# Shaping a minibinder for a BolA family protein

The target is a BolA family transcriptional regulator from Alphaproteobacteria. The site combines a helical surface, parts of neighbouring strands and nearby loops, mixing hydrophobic side chains with arginines and histidines.

Target sequence: MDESTIYKKLYHCFKPSILKIENESHLHKNHPQSPKSGNSHFSIVIKSETFHGLSRLDSQRKIYAALNEELKGELHALRIKILY

The binder is a 94-residue miniprotein that faces this site mainly with its second and third helices.

Starting sequence: WSKEELRRRLEEIFEDFLDFLRERGVSERVYENAKRSMSGMLEVLLAIAEMRGGEAGEAALELYVEFAADVIEDLAGPELAEEALAFLRRKAAQ

Folding the sequences together gives this model.
């Protein structure tokens, strides 16, 4: 999974004032050491006016919808922190 | 992980979360809003897990626990959220 693809999609959909993406796969020391575990865990911090007035749940639903194709693929964990 | 196994584990965390809130004596408004959010997120995670097959189970538990802490931070501040995160992580490890 290419981090820049996720970044571009989220920027396009939400035009965020804050968007940070970190690959956290190497921070999960108890996972199998397969080659793919290095790209399976991502952390996103996002702030966007499009989330104004939405619940945290509804905001998460919108993000999952925007990344639907990535969630069907190799993305095993996608931690999302929404700043309001 | 099967969908049934994931649902059972998520429901266990959900009940532990509700117990945590009751033990801390949060307001009725905080309790009901947090309960609603967690109920909705449980169904979201099950839908995603069904879409991805079985290997998402442990990750889904981690997301659920992290989401719970975020909900508490929104409703009751960061101190209680930190306590909730620590509590639920211990329960999830059991």
């Amino acid at each position: 999974m290419d981090e820049s693809t996720i970044y571009k999609k989220l920027y396009h959909c939400f035009k965020p004032s804050i968007l940070k993406i970190e690959n956290e796969s190497h921070l999960h020391k108890n996972h199998p050491q397969s080659p793919k575990s290095g790209n399976s865990h991502f952390s996103i911090v996002i702030k966007s006016e499009t989330f104004h007035g939405l619940s945290r749940l509804d905001s998460q639903r919108k993000i999952y919808a925007a990344l639907n194709e990535e969630l069907k693929g190799e993305l095993h964990a996608l931690r999302i922190k929404i700043l309001y | 992980w099967s969908k049934e196994e994931l649902r059972r584990r998520l429901e266990e965390i959900f009940e532990d979360f509700l117990d945590f809130l009751r033990e801390r004596g949060v307001s009725e408004r905080v309790y009901e809003n947090a309960k609603r959010s967690m109920s909705g997120m449980l169904e979201v995670l099950l839908a995603i897990a069904e879409m991805r097959g079985g290997e998402a189970g442990e990750a889904a538990l981690e997301l659920y626990v992290e989401f719970a802490a975020d909900v508490i931070e929104d409703l009751a501040g960061p101190e209680l959220a930190e306590e909730a995160l620590a509590f639920l992580r211990r329960k999830a490890a059991q």

All structures and binding outcomes here come from computational prediction, not from measurement. Each variant makes its swaps in the current lead, the best binder up to that point, and is compared with it.

## Helix 2 and the target's helical surface

Predicted binding after S37Q is improved over the starting design. The binder's Ser37 only grazes target Leu57. Glutamine rests against that leucine and hydrogen-bonds to the backbone of target Arg56 and Leu57, so its extra reach probably helps, although binder Val44 loses contact with target Arg61. This variant becomes the current lead.

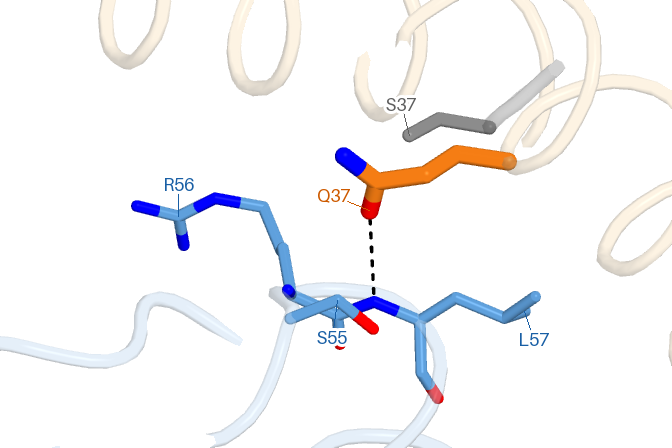
S37Q beside target Ser55, Arg56 and Leu57, with the old side chain in gray, the new one in orange and target residues in blue. Only one of the repeated predictions is pictured each time, with dashes for its possible hydrogen bonds; the text goes by what most predictions agree on, which may be fewer bonds.

The L45F variant is predicted to be a better binder than the current lead. Binder Leu45 has no steady target contact, and the larger phenylalanine just brushes target Tyr64. Meanwhile, binder Met41 trades its contact with that tyrosine for one with target Gln60. The benefit may therefore lie in local repacking as much as in the ring's own light touch. The swap is kept.

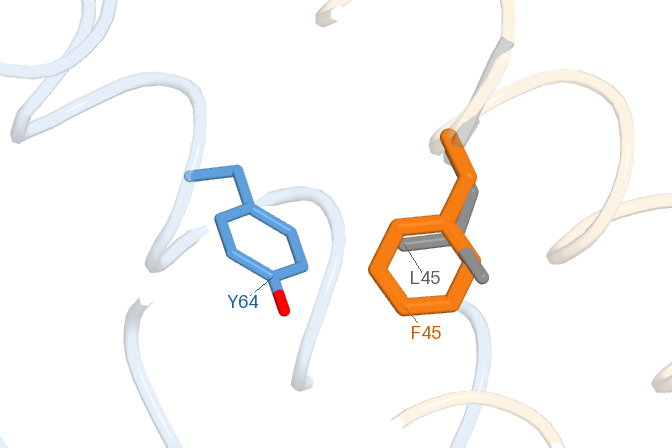
L45F next to target Tyr64.

## Helix 3 and the target's strand

As a variant of the current lead, L63H is a weaker binder in the prediction. Binder Leu63 lies against target Leu78 and Arg79. Histidine touches target Tyr64, Arg79 and Ile80, and hydrogen-bonds to the tyrosine and to the backbone of Leu78 and Ile80. That looks richer, but polar groups must shed water to enter an interface, and the new bonds may not repay the cost.

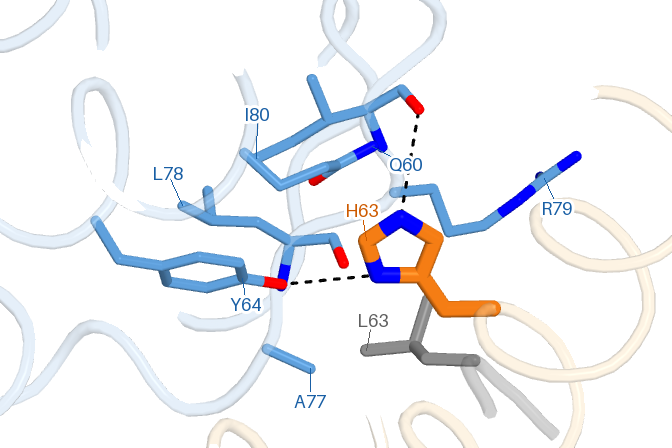
L63H among target Tyr64, Leu78, Arg79 and Ile80.

Modelled binding after L63Q is reduced. Glutamine hydrogen-bonds to the backbone of target Leu78 but gives up the leucine's packing. Both polar replacements fall short, suggesting that this spot prefers a nonpolar side chain. The binder keeps Leu63.

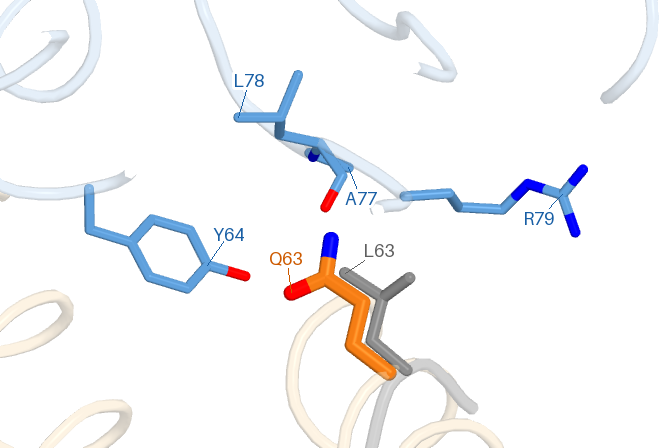
L63Q near target Tyr64, Leu78 and Arg79.

## The ends of the binding helices

The R52V variant is expected to bind about as well as the current lead. On binder helix 2, Arg52 hydrogen-bonds to the backbone of target Leu71, Gly73 and Leu75, and both bonds to and leans on target His76. Valine retains only the packing against that histidine. The arginine's bonds apparently bring little net benefit, perhaps because fixing a flexible side chain has its own cost. With nothing gained, arginine stays.

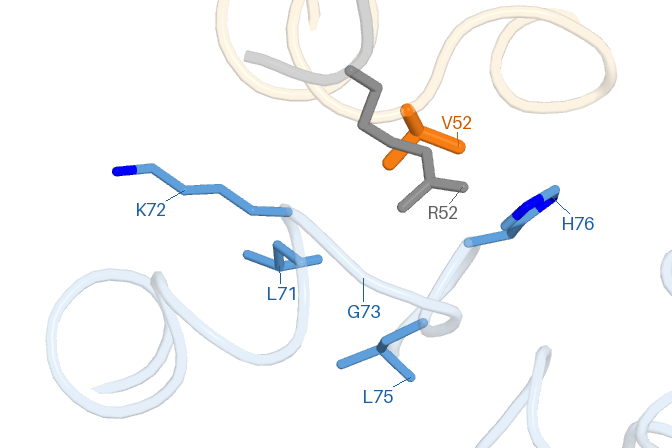
R52V by target Leu71, Gly73, Leu75 and His76.

Together, V71Y and D74Y give a far weaker predicted binder. On binder helix 3, Val71 lightly touches target Arg56, while Asp74 forms a salt bridge with it. The double swap removes that negative charge and adds bulky rings. No reliable complex emerges, so the new contacts are unknown and neither swap can be blamed alone. Both are dropped.

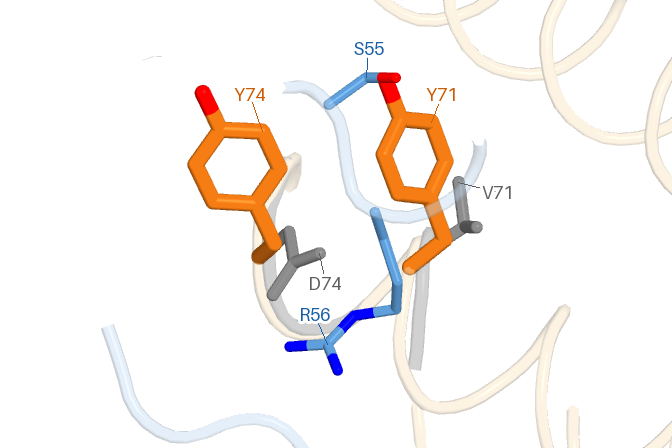
V71Y and D74Y laid onto the current lead's pose, near target Ser55 and Arg56.

Computed binding after A59V is essentially unchanged. Early in binder helix 3, Ala59 skims target His41 and Ala77. The larger valine settles against target His28 and Ala77, but this added contact brings no clear advantage, and alanine remains.

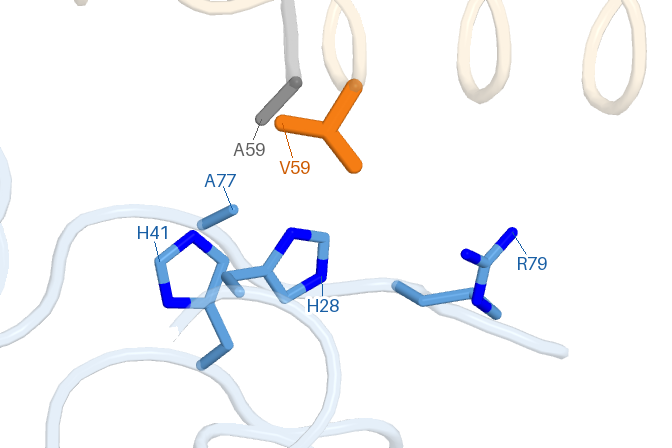
A59V with target His28, His41, Ala77 and Arg79.

The D74A variant is predicted to be a much worse binder than the current lead. Alanine still touches target Arg56 but cannot replace the aspartate's salt bridge, and binder Asp70 loses its contact with the same arginine. This single swap points to the charge pairing as an important support, and the binder keeps Asp74.

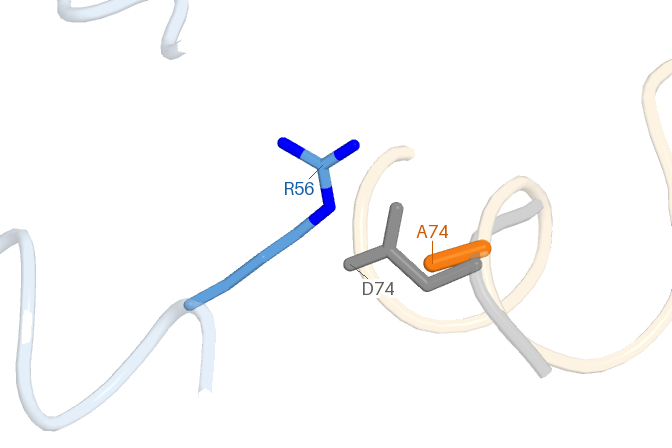
D74A facing target Arg56.

## Across the two-helix face

Combining I48L and D70N makes a far weaker binder in the model. In the current lead, Ile48 on helix 2 sits against target Tyr64, and Asp70 on helix 3 against target Arg56. One swap moves a hydrophobic branch, and the other removes a negative charge beside an arginine. Either could matter, but the variant cannot be placed on the target with confidence. Neither is carried forward.

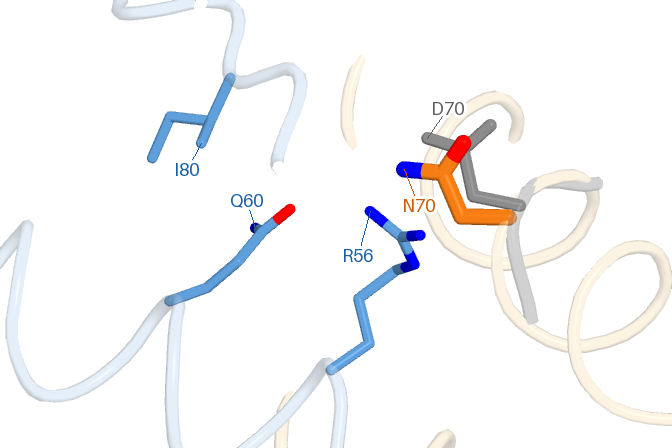
D70N laid onto the current lead's pose, near target Arg56, Gln60 and Ile80.

Predicted binding after M41Y is sharply reduced. Binder Met41, on helix 2, fits against target Leu57 and Gln60. A rigid tyrosine ring may not fit where flexible methionine does, though there is no dependable pose to confirm this. Methionine stays.

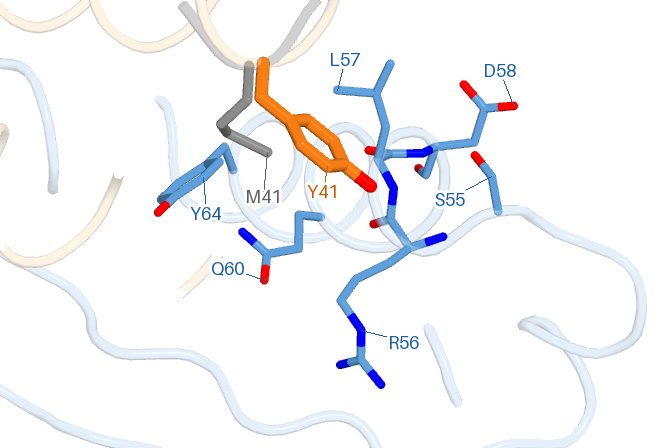
M41Y overlaid on the current lead's pose, by target Leu57, Gln60 and Tyr64.

The F67Y variant is computed to bind far worse than the current lead. From binder helix 3, Phe67 nestles against target Arg56, Leu57 and Gln60. Tyrosine adds only a hydroxyl, yet the binder's placement becomes uncertain. The hydroxyl plausibly lacks either room or a hydrogen-bond partner. Phenylalanine is retained.

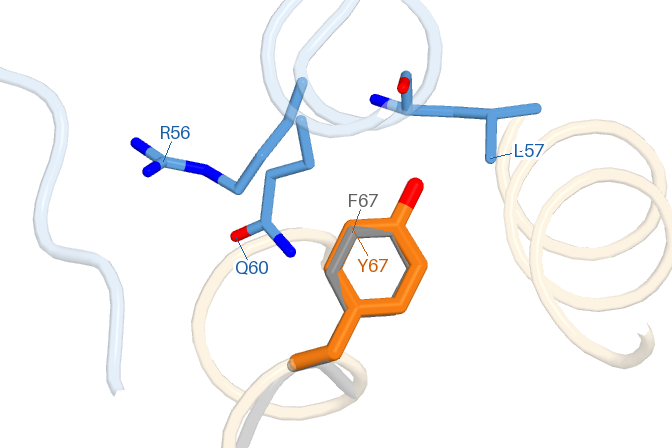
F67Y overlaid on the current lead's pose, among target Arg56, Leu57 and Gln60.

As a variant of the current lead, Q37W is a much weaker predicted binder. It removes the amide that bonds to the backbone of target Arg56 and Leu57, and yields no trustworthy complex. Given the serine result too, the position seems to favor a slender polar side chain with reach over sheer size. Glutamine stays.

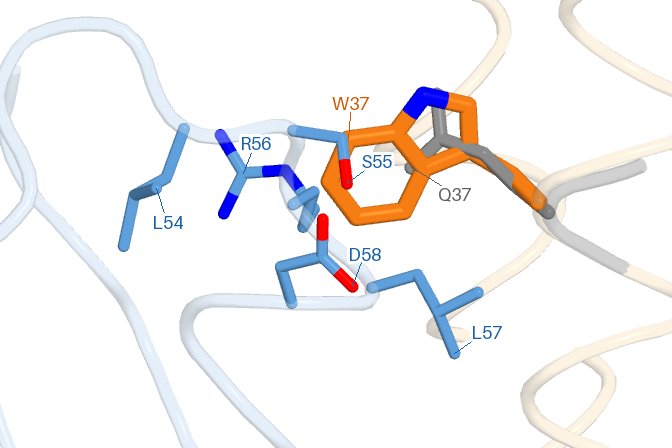
Q37W laid onto the current lead's pose, beside target Ser55, Arg56 and Leu57.

Modelled binding after E66L is greatly reduced. Glu66, on binder helix 3, forms a salt bridge with target Arg79, which uncharged leucine cannot do. Losing that pairing is the likely cause, although the variant's pose is too uncertain to inspect. The swap is discarded.

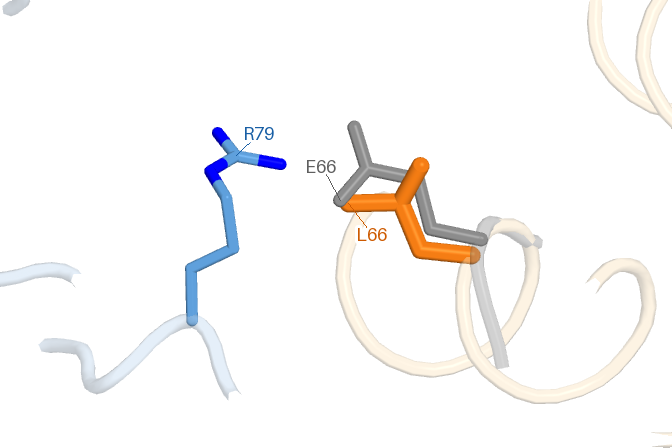
E66L overlaid on the current lead's pose, opposite target Arg79.

## Around the target's His76

The A60Y variant is expected to be a better binder than the current lead. Ala60, early in binder helix 3, makes no lasting target contact. Tyrosine lies against target His76 and Ala77 and hydrogen-bonds to the histidine's backbone, while binder Phe45 now rests fully against target Tyr64. A ring with a polar tip appears to span a gap that alanine leaves open. The swap joins the current lead.

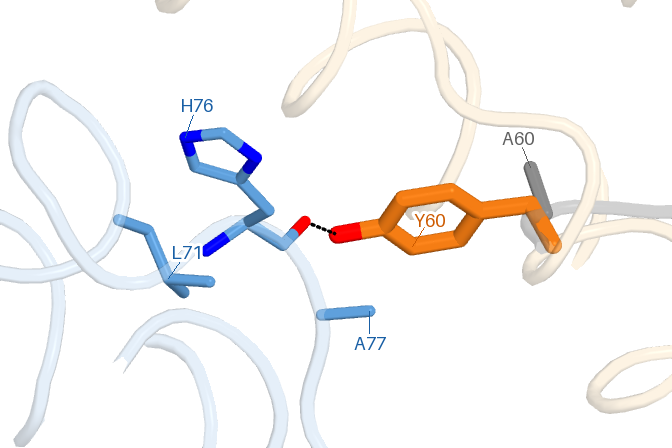
A60Y with target Leu71, His76 and Ala77.

Made together, G57D and E58P give a stronger predicted binder. Neither original residue holds a steady target contact. In the binder's loop, Asp57 now hydrogen-bonds to target His41 and touches both it and target His76. Binder Pro58, at the start of helix 3, just grazes target His31. Aspartate can cap a helix and proline often suits a first turn, so local stiffening may contribute, but their effects cannot be separated. Both are kept.

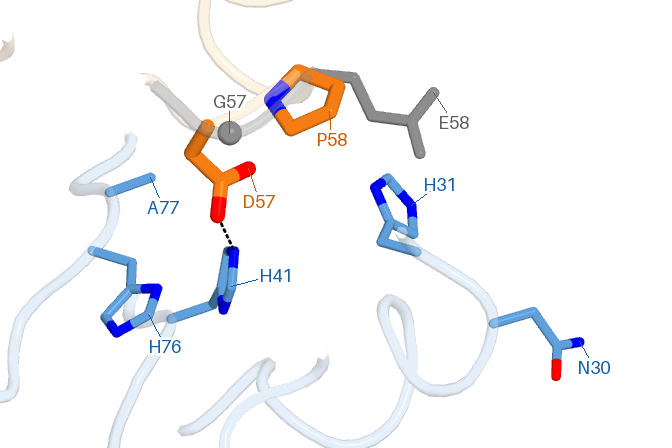
G57D and E58P near target His31, His41 and His76.

Computed binding after R52W is reduced. Tryptophan still contacts target His76 and bonds to the backbone of target Leu71, but loses the arginine's other hydrogen bonds. Binder Asp57 also stops packing against target His41 and His76, and binder Met51 shifts from target Asn68 to Leu71. Since valine is tolerated in an earlier lead without those bonds, disturbance from the bulky ring is the likelier explanation. Arginine remains.

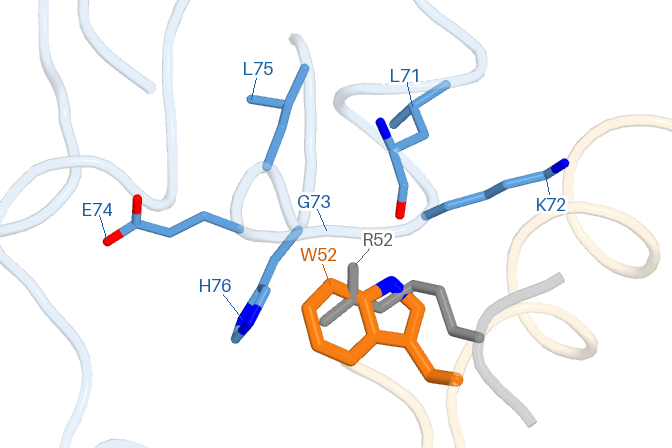
R52W by target Leu71, Gly73, Leu75 and His76.

## The whole interface

The best design carries S37Q, L45F, G57D, E58P and A60Y. It is predicted to bind far better than the start, with a confidently modelled interface.

Final sequence: WSKEELRRRLEEIFEDFLDFLRERGVSERVYENAKRQMSGMLEVFLAIAEMRGGEADPAYLELYVEFAADVIEDLAGPELAEEALAFLRRKAAQ

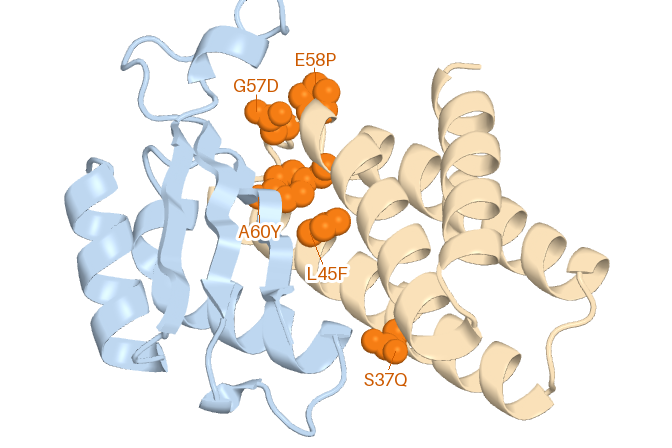
The final complex, with the target in pale blue, the binder in pale orange and side chains that differ from the start as orange spheres.

The predictions favor a hydrophobic centre: binder Met41 and Phe67 against target Leu57 and Gln60, binder Val44, Phe45 and Ile48 around target Tyr64, and a nonpolar binder Leu63 beside the strand. They also favor acidic side chains at binder positions 66 and 74, paired with target Arg79 and Arg56 respectively.

Around that centre, the preferred binder reaches the target's backbone with glutamine at 37 and tyrosine at 60, and enters helix 3 through the Asp57 and Pro58 pair. Valine is tolerated at binder positions 52 and 59. The predictions argue against removing either salt bridge, putting histidine or glutamine at 63, tyrosine at 41 or 67, or tryptophan at 37 or 52, and combining I48L with D70N.